Side-chain changes in a nanobody against a Knr4/Smi1-like protein

The starting design is a nanobody of 118 residues, and its modelled placement on the target, a Knr4/Smi1-like domain-containing protein from Streptomyces, is uncertain. All structures and binding outcomes here are computed predictions, not measurements.

Target: MNDHLMGDEAAAQVWAAWARIETWMAAHAPGSLATVRPAATEKQITAAETELGVRLPPALRAWYLLHDGSVGTRTDDFQDTTDGSLVTNPEWRKTAWLPPCYAWYQLDRMVTKWQVRTTPEGGGHDRAHLPLAVTAGDTWSGLFMDADPERATFGRMAAWSIGALDHVGTSAFTLPQWLEEIASALEEGRCLRDANGADMPDLWPHLDEEDGALAWGDPEVMEEEDWTVHRGSR

Starting design: QVQLQESGGGLVQAGGSLRLSCTTSGFTSIFDWMSWFRQAPGEEREFVGRIFVPGGYTRYADSVKGRFTISRDNAKNTFYLQMNSLKTEDTAVYYCAAYSLFDPDGFWGQGTQVTVSS

Co-folded model of the target and the binder:
Amino acid sequence: MNDHLMGDEAAAQVWAAWARIETWMAAHAPGSLATVRPAATEKQITAAETELGVRLPPALRAWYLLHDGSVGTRTDDFQDTTDGSLVTNPEWRKTAWLPPCYAWYQLDRMVTKWQVRTTPEGGGHDRAHLPLAVTAGDTWSGLFMDADPERATFGRMAAWSIGALDHVGTSAFTLPQWLEEIASALEEGRCLRDANGADMPDLWPHLDEEDGALAWGDPEVMEEEDWTVHRGSR
Amino acid sequence: QVQLQESGGGLVQAGGSLRLSCTTSGFTSIFDWMSWFRQAPGEEREFVGRIFVPGGYTRYADSVKGRFTISRDNAKNTFYLQMNSLKTEDTAVYYCAAYSLFDPDGFWGQGTQVTVSS
Repeated sequence: MNDHLMGDEAAAQVWAAWARIETWMAAHAPGSLATVRPAATEKQITAAETELGVRLPPALRAWYLLHDGSVGTRTDDFQDTTDGSLVTNPEWRKTAWLPPCYAWYQLDRMVTKWQVRTTPEGGGHDRAHLPLAVTAGDTWSGLFMDADPERATFGRMAAWSIGALDHVGTSAFTLPQWLEEIASALEEGRCLRDANGADMPDLWPHLDEEDGALAWGDPEVMEEEDWTVHRGSR
Repeated sequence: QVQLQESGGGLVQAGGSLRLSCTTSGFTSIFDWMSWFRQAPGEEREFVGRIFVPGGYTRYADSVKGRFTISRDNAKNTFYLQMNSLKTEDTAVYYCAAYSLFDPDGFWGQGTQVTVSS
């Protein structure tokens, strides 16, 4: 099997789904779209793969070649400088637009987080589990992708948390599937559906007109925080 | 494999309080949501409340808002349903369920009976 052919298909799927998301965000959530960084270079990706000791799965590589994550995902942005309290980055309102509440790590921050997670002190997490995203305002949890091409779960994603074992199932979202579902939920103005197609009524897209921001959540909770649910007319 | 077990059910007088626990067993796993549902005899299963684990946000059915509270013991990977001002209409088998957006195969407990006498 030619890996280049499989990589081309994954790249095309990511590009198509991202184009839909980008178009929608340009119209409805330009503040959140503005947090997305320029493309990573091939050299940056190769350097990250050298540090990680694994290749990025083709879909993830394709996504980093579109953008090198989001601003405000630097580890330094989330640590208190003097008194031990967590410093809340006010840009999280714009940056954490990935459902359910993730910010997309820039590549060098993903590598740094991976280094922390794989030490015994960081939980001894699987070296093939790449932490591509972090929970808004909380560096103790995020999203990972299985990068081991020998596993049935290759390219599939799951949540991680400090103090929990990593687990990813064979029916979990792949990155193209997840981006396609995000795009569809945004375009239709509906709640997100899980990988089995079931509605997630706690995950509606919401807009903050002042900041041009997109977030996902339960309308009852989000309205109390001055977010407006995005619902289709159907 | 992760298994869920409810505990803390029992008989309580109307107006009283009860706290249910949902404890995971086996090896530790991560879930995006931990939910409570209930089912009275001859009725459909009803959503009671849910916690979004990473952010700590909770949502409750209208019938229990202000009376029930979901919380987590971070040290023990245990979730609680605190039920106050109980009514006879709260009589049901209560279930906990864990679910992840990225892994939809989720888990359910076997249930614990709550009976509220008038």

Numbering runs sequentially along each chain and follows no antibody scheme. Each design changes the template, meaning the best binder so far.

We begin with W33I in CDR1. With the pose unsettled, the binder's Trp33 has no assignable partners. Given this change, the design is expected to fall short of the template in binding. Its pose is also uncertain, so contacts cannot explain the loss.

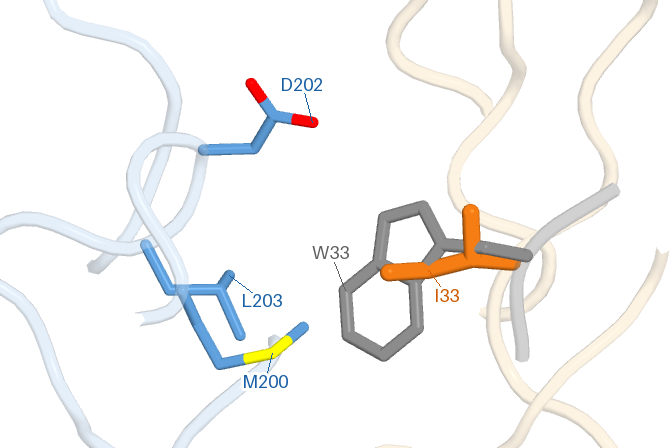
W33I is shown with target Met200, Asp202 and Leu203, the old side chain in gray, the new in orange and the target's residues in blue. The close-ups each come from a single predicted structure, whose polar contacts are dashed; the text goes by what most predictions agree on, which may be fewer bonds.

W33L puts leucine in place of the same tryptophan. Predicted engagement of the target wanes. Again no reliable pose emerges, but the two results suggest that a smaller aliphatic group cannot stand in for the broad indole ring.

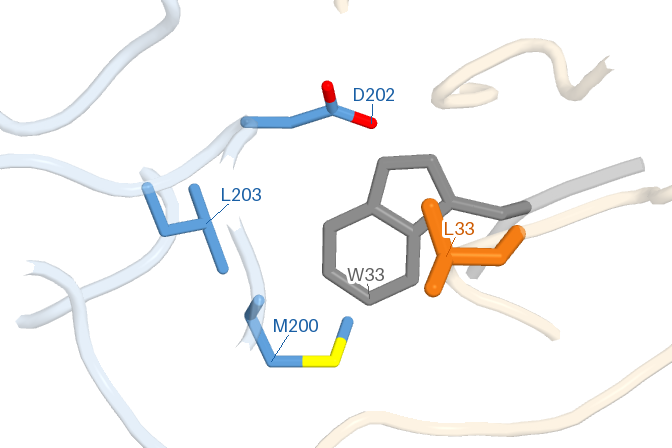
W33L is shown with target Met200, Asp202 and Leu203.

D103V replaces an acidic CDR3 residue, its partners unknown, with a hydrophobic one. If this change were made, binding would probably be much the same. The placement stays unresolved, and the template keeps Asp103.

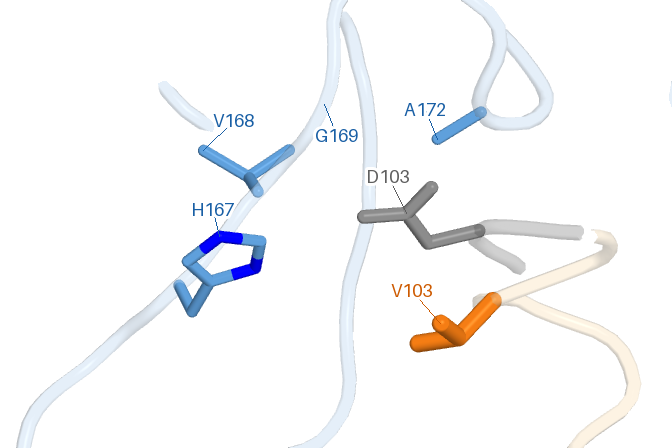
D103V is shown with target His167, Val168, Gly169 and Ala172.

T28F swaps a small polar CDR1 residue, also without assigned contacts, for an aromatic one. The design is expected to roughly equal the template in binding. The new phenylalanine finds no consistent partner, which may be why it adds nothing, and Thr28 stays.

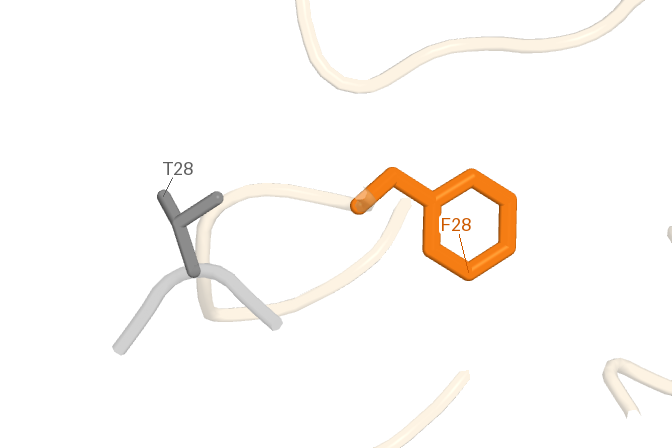
T28F is shown with the old binder laid onto the new pose and no target residue near enough to draw.

F27I trades the neighbouring ring, whose contacts are likewise undefined, for a branched chain. Predicted engagement persists about unchanged. The pose remains doubtful, and the change is not carried forward.

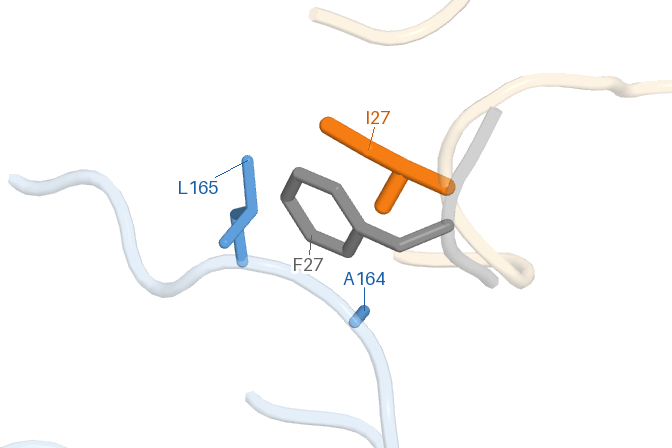
F27I is shown with target Ala164 and Leu165, the old binder laid onto the new pose.

R50H shortens a CDR2 residue of uncertain placement and largely removes its charge. Binding would probably be little affected. Without a dependable pose, this says little about what the arginine can do, and the template retains it.

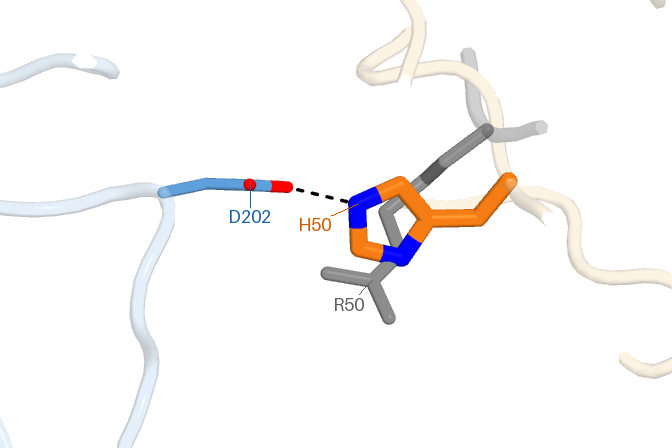
R50H is shown with target Asp202.

F102H puts a smaller, more polar ring in CDR3, where Phe102 has no defined partners. The design is expected to bind less well than the template. Lost hydrophobic surface is a possible cause, though there are no trustworthy contacts to confirm it.

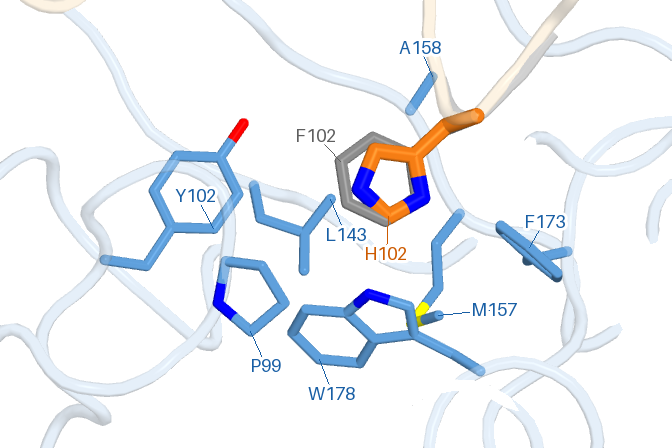
F102H is shown with target Tyr102, Leu143, Met157, Phe173 and Trp178.

I30G removes the side chain of Ile30 in CDR1, another residue whose contacts cannot be assigned. Predicted engagement intensifies greatly, and this design becomes the template. The binder now has a defined pose, in which Gly30 makes a backbone-to-backbone hydrogen bond with target Ala159. Glycine takes little room and allows unusual backbone angles, so it probably lets the loop approach more closely than isoleucine does.

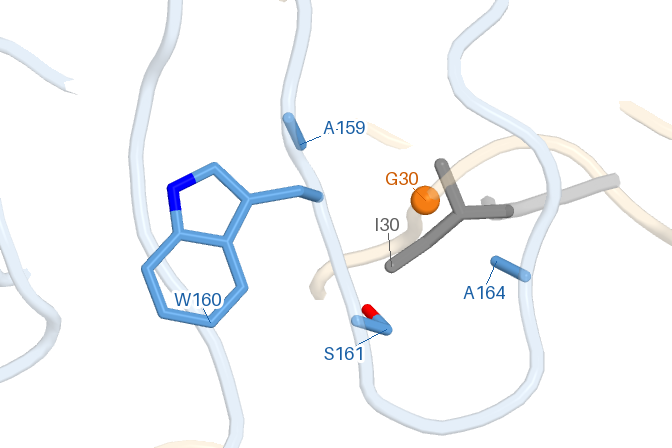
I30G is shown with target Ala159, Trp160, Ser161 and Ala164.

F102Y adds a hydroxyl to the binder's Phe102, which now rests in a pocket of target Tyr102, Leu143, Met157, Ala158, Phe173 and Trp178. If this change were made, binding would probably be compromised. The tyrosine hydrogen-bonds to target Trp178 and the Pro99 backbone and reaches Ala159, but it leaves Met157, while binder Leu101 loses target Leu192. The new bonds apparently do not repay the cost of fitting a polar group into a largely hydrophobic site.

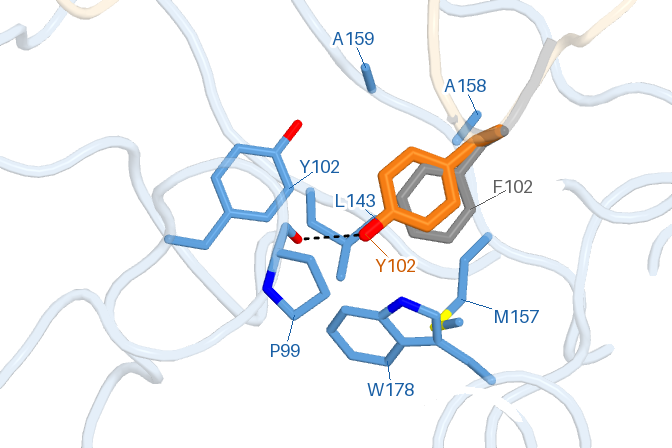
F102Y is shown with target Pro99, Leu143, Met157, Ala159 and Trp178.

F102V replaces the ring in that pocket with a short branched group. The design is expected to fall short of the template in binding. Valine keeps most of the pocket partners and adds a backbone hydrogen bond to target Phe173, but misses target Tyr102. Some contacts appear elsewhere, while binder Ser29 and Phe31 lose target His167 and Ser161, respectively. Valine likely underfills the pocket and lets the binder shift.

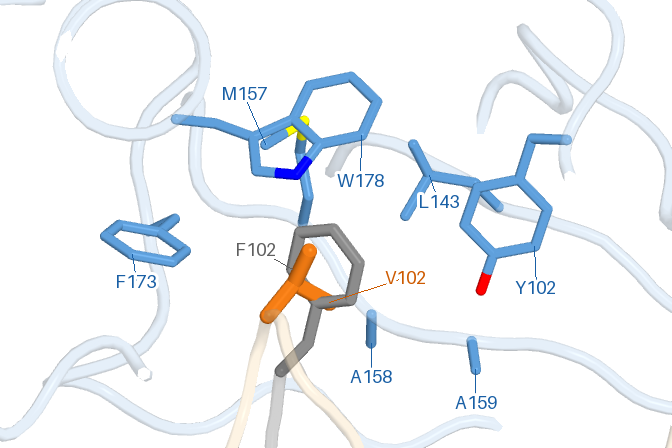
F102V is shown with target Tyr102, Leu143, Met157, Phe173 and Trp178.

Y57R alters CDR2, where Tyr57 lies against target Val221 and Met222. Modelled engagement strengthens, and this design becomes the template. Arg57 still touches target Val221 and forms a salt bridge with Glu225. Arginine seems to suit this helix because its hydrocarbon stem covers a nonpolar patch while its charged tip reaches an acid.

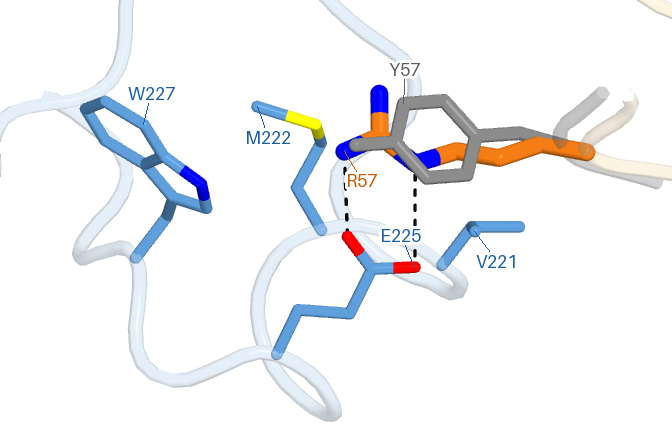
Y57R is shown with target Val221, Met222, Glu225 and Trp227.

F102V is now made on the Arg57 template, whose Phe102 has the same pocket partners as before. Binding would probably be weakened. Valine again gains the backbone bond to target Phe173 and misses Tyr102, and the same CDR1 contacts vanish. Binder Leu101 also loses target Leu192. A salt bridge elsewhere does not appear to relax the pocket's preference for phenylalanine.

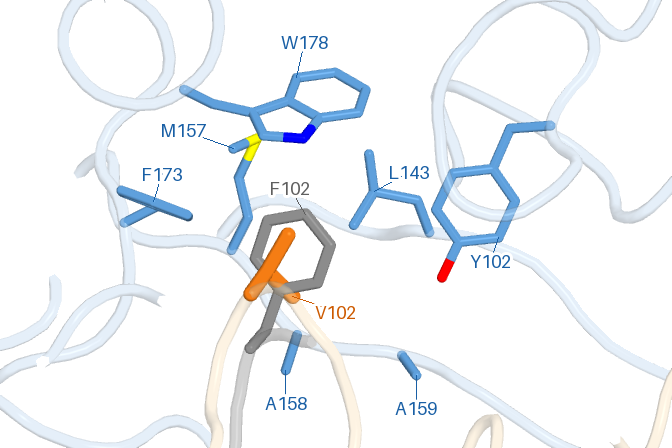
F102V is shown among target Tyr102, Leu143, Ala158, Phe173 and Trp178.

W33Y exchanges one aromatic residue for another where binder Trp33 leans on target Met200, Asp202 and Leu203. The design is expected to fall far short of the template in binding. Tyrosine touches those same residues, so local contacts do not explain the size of the drop. Farther off, binder Phe31 loses its bond to target Ser161, and Arg59 its packing against target Asp218 and Glu220. Perhaps the larger indole sets how the whole binder sits, which would also fit the isoleucine and leucine results.

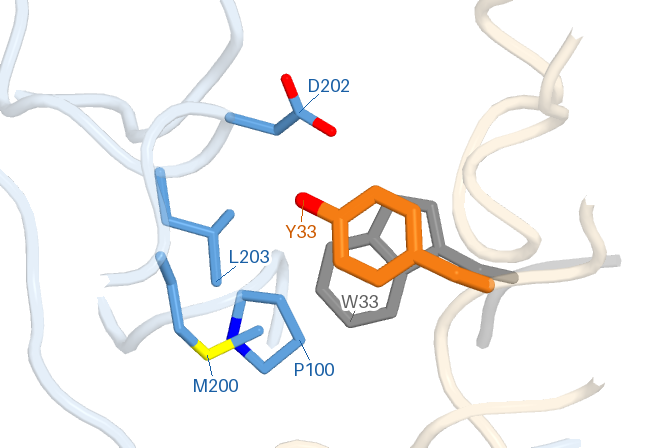
W33Y is shown with target Pro100, Met200, Asp202 and Leu203.

G30F adds a large ring where binder Gly30 just grazes target Ala159, Trp160, Ser161, Ala164 and Leu165. Predicted engagement wanes sharply. The phenylalanine only brushes Ala159 and Leu165, and its CDR1 neighbours lose target His167 and Ser161. As with isoleucine, bulk here probably holds the loop away from the surface. A residue with only faint contacts can still matter greatly.

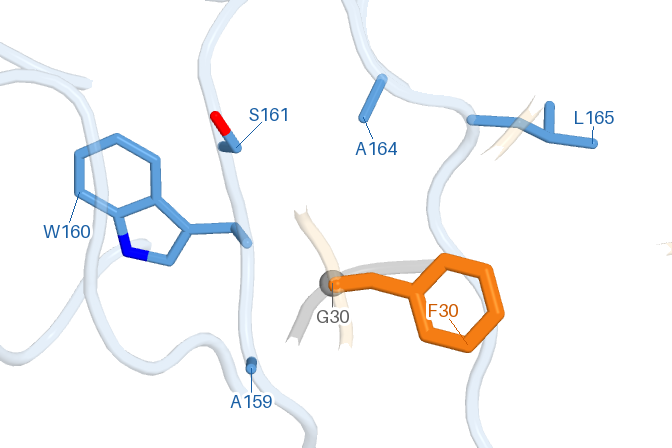
G30F is shown with target Ala159, Trp160, Ser161, Ala164 and Leu165.

V53D introduces an acid into CDR2, where Val53 lightly touches target Asp138. If this change were made, binding would probably suffer. The new aspartate holds no lasting contact, plausibly because like charges repel. A salt bridge gained between binder Lys65 and target Glu220 does not appear to compensate.

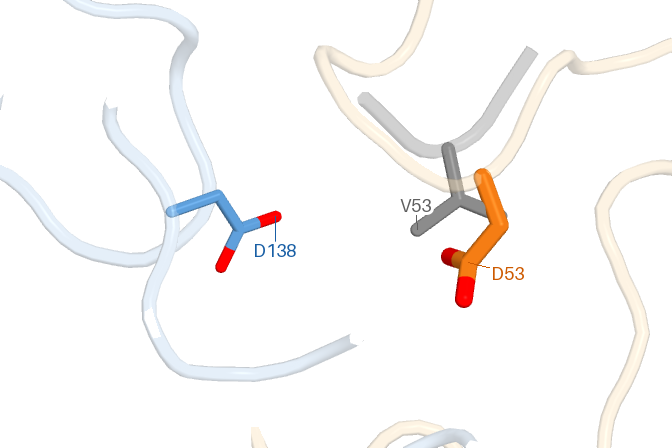
V53D is shown with target Asp138.

L101I moves the branch point of a CDR3 side chain that sits against target Phe173, Leu192, Asp194 and Leu203. The design is expected to surpass the template in binding, and it takes over that role. Ile101 keeps target Phe173 and Leu203 and trades the others for Pro99, Pro100 and Met200. Binder Phe31 and Val53 now reach target Trp140, and Asp32 hydrogen-bonds to target Ser141, although binder Ser29, Trp33 and Phe102 each give up some packing. The altered shape probably seats the loops better as a group.

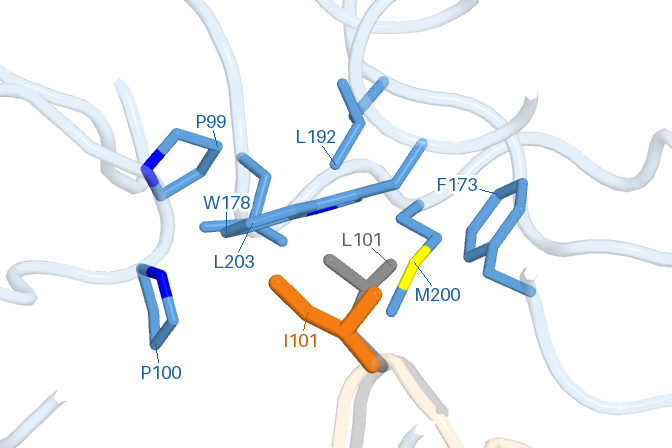
L101I is shown with target Pro99, Pro100, Phe173, Leu192, Met200 and Leu203.

The best design overall is I30G/Y57R/L101I. It has a confidently modelled interface and is predicted to bind far better than the start.

Final design: QVQLQESGGGLVQAGGSLRLSCTTSGFTSGFDWMSWFRQAPGEEREFVGRIFVPGGRTRYADSVKGRFTISRDNAKNTFYLQMNSLKTEDTAVYYCAAYSIFDPDGFWGQGTQVTVSS

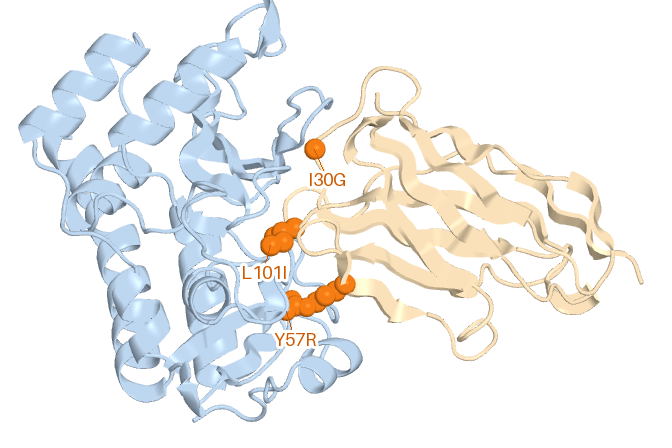
The whole final complex is shown with the target pale blue, the binder pale orange and the I30G/Y57R/L101I changes as orange spheres.

In the binder's CDR1, the predictions favor glycine at position 30, close to the target strand bearing Ala159, and tryptophan at 33, against target Pro100, Asp202 and Leu203. In CDR3 they favor a closely fitted hydrophobic pair, with isoleucine at 101 and phenylalanine at 102, the latter among target Leu143, Met157, Ala158, Phe173 and Trp178. In CDR2 they favor valine over aspartate at 53, and arginine at 57 facing target Glu225.

Other modelled contacts complete the interface, though these designs do not establish their worth. Binder Arg50 forms salt bridges with target Asp202 and Asp218, as Arg59 does with Asp218 and Glu220, and binder Thr28 and Phe31 use their backbones to hydrogen-bond to target Leu165 and Ser161. The predictions argue against bulk at binder position 30, a smaller side chain at 33, an acid at 53, and a shorter or more polar group at 102.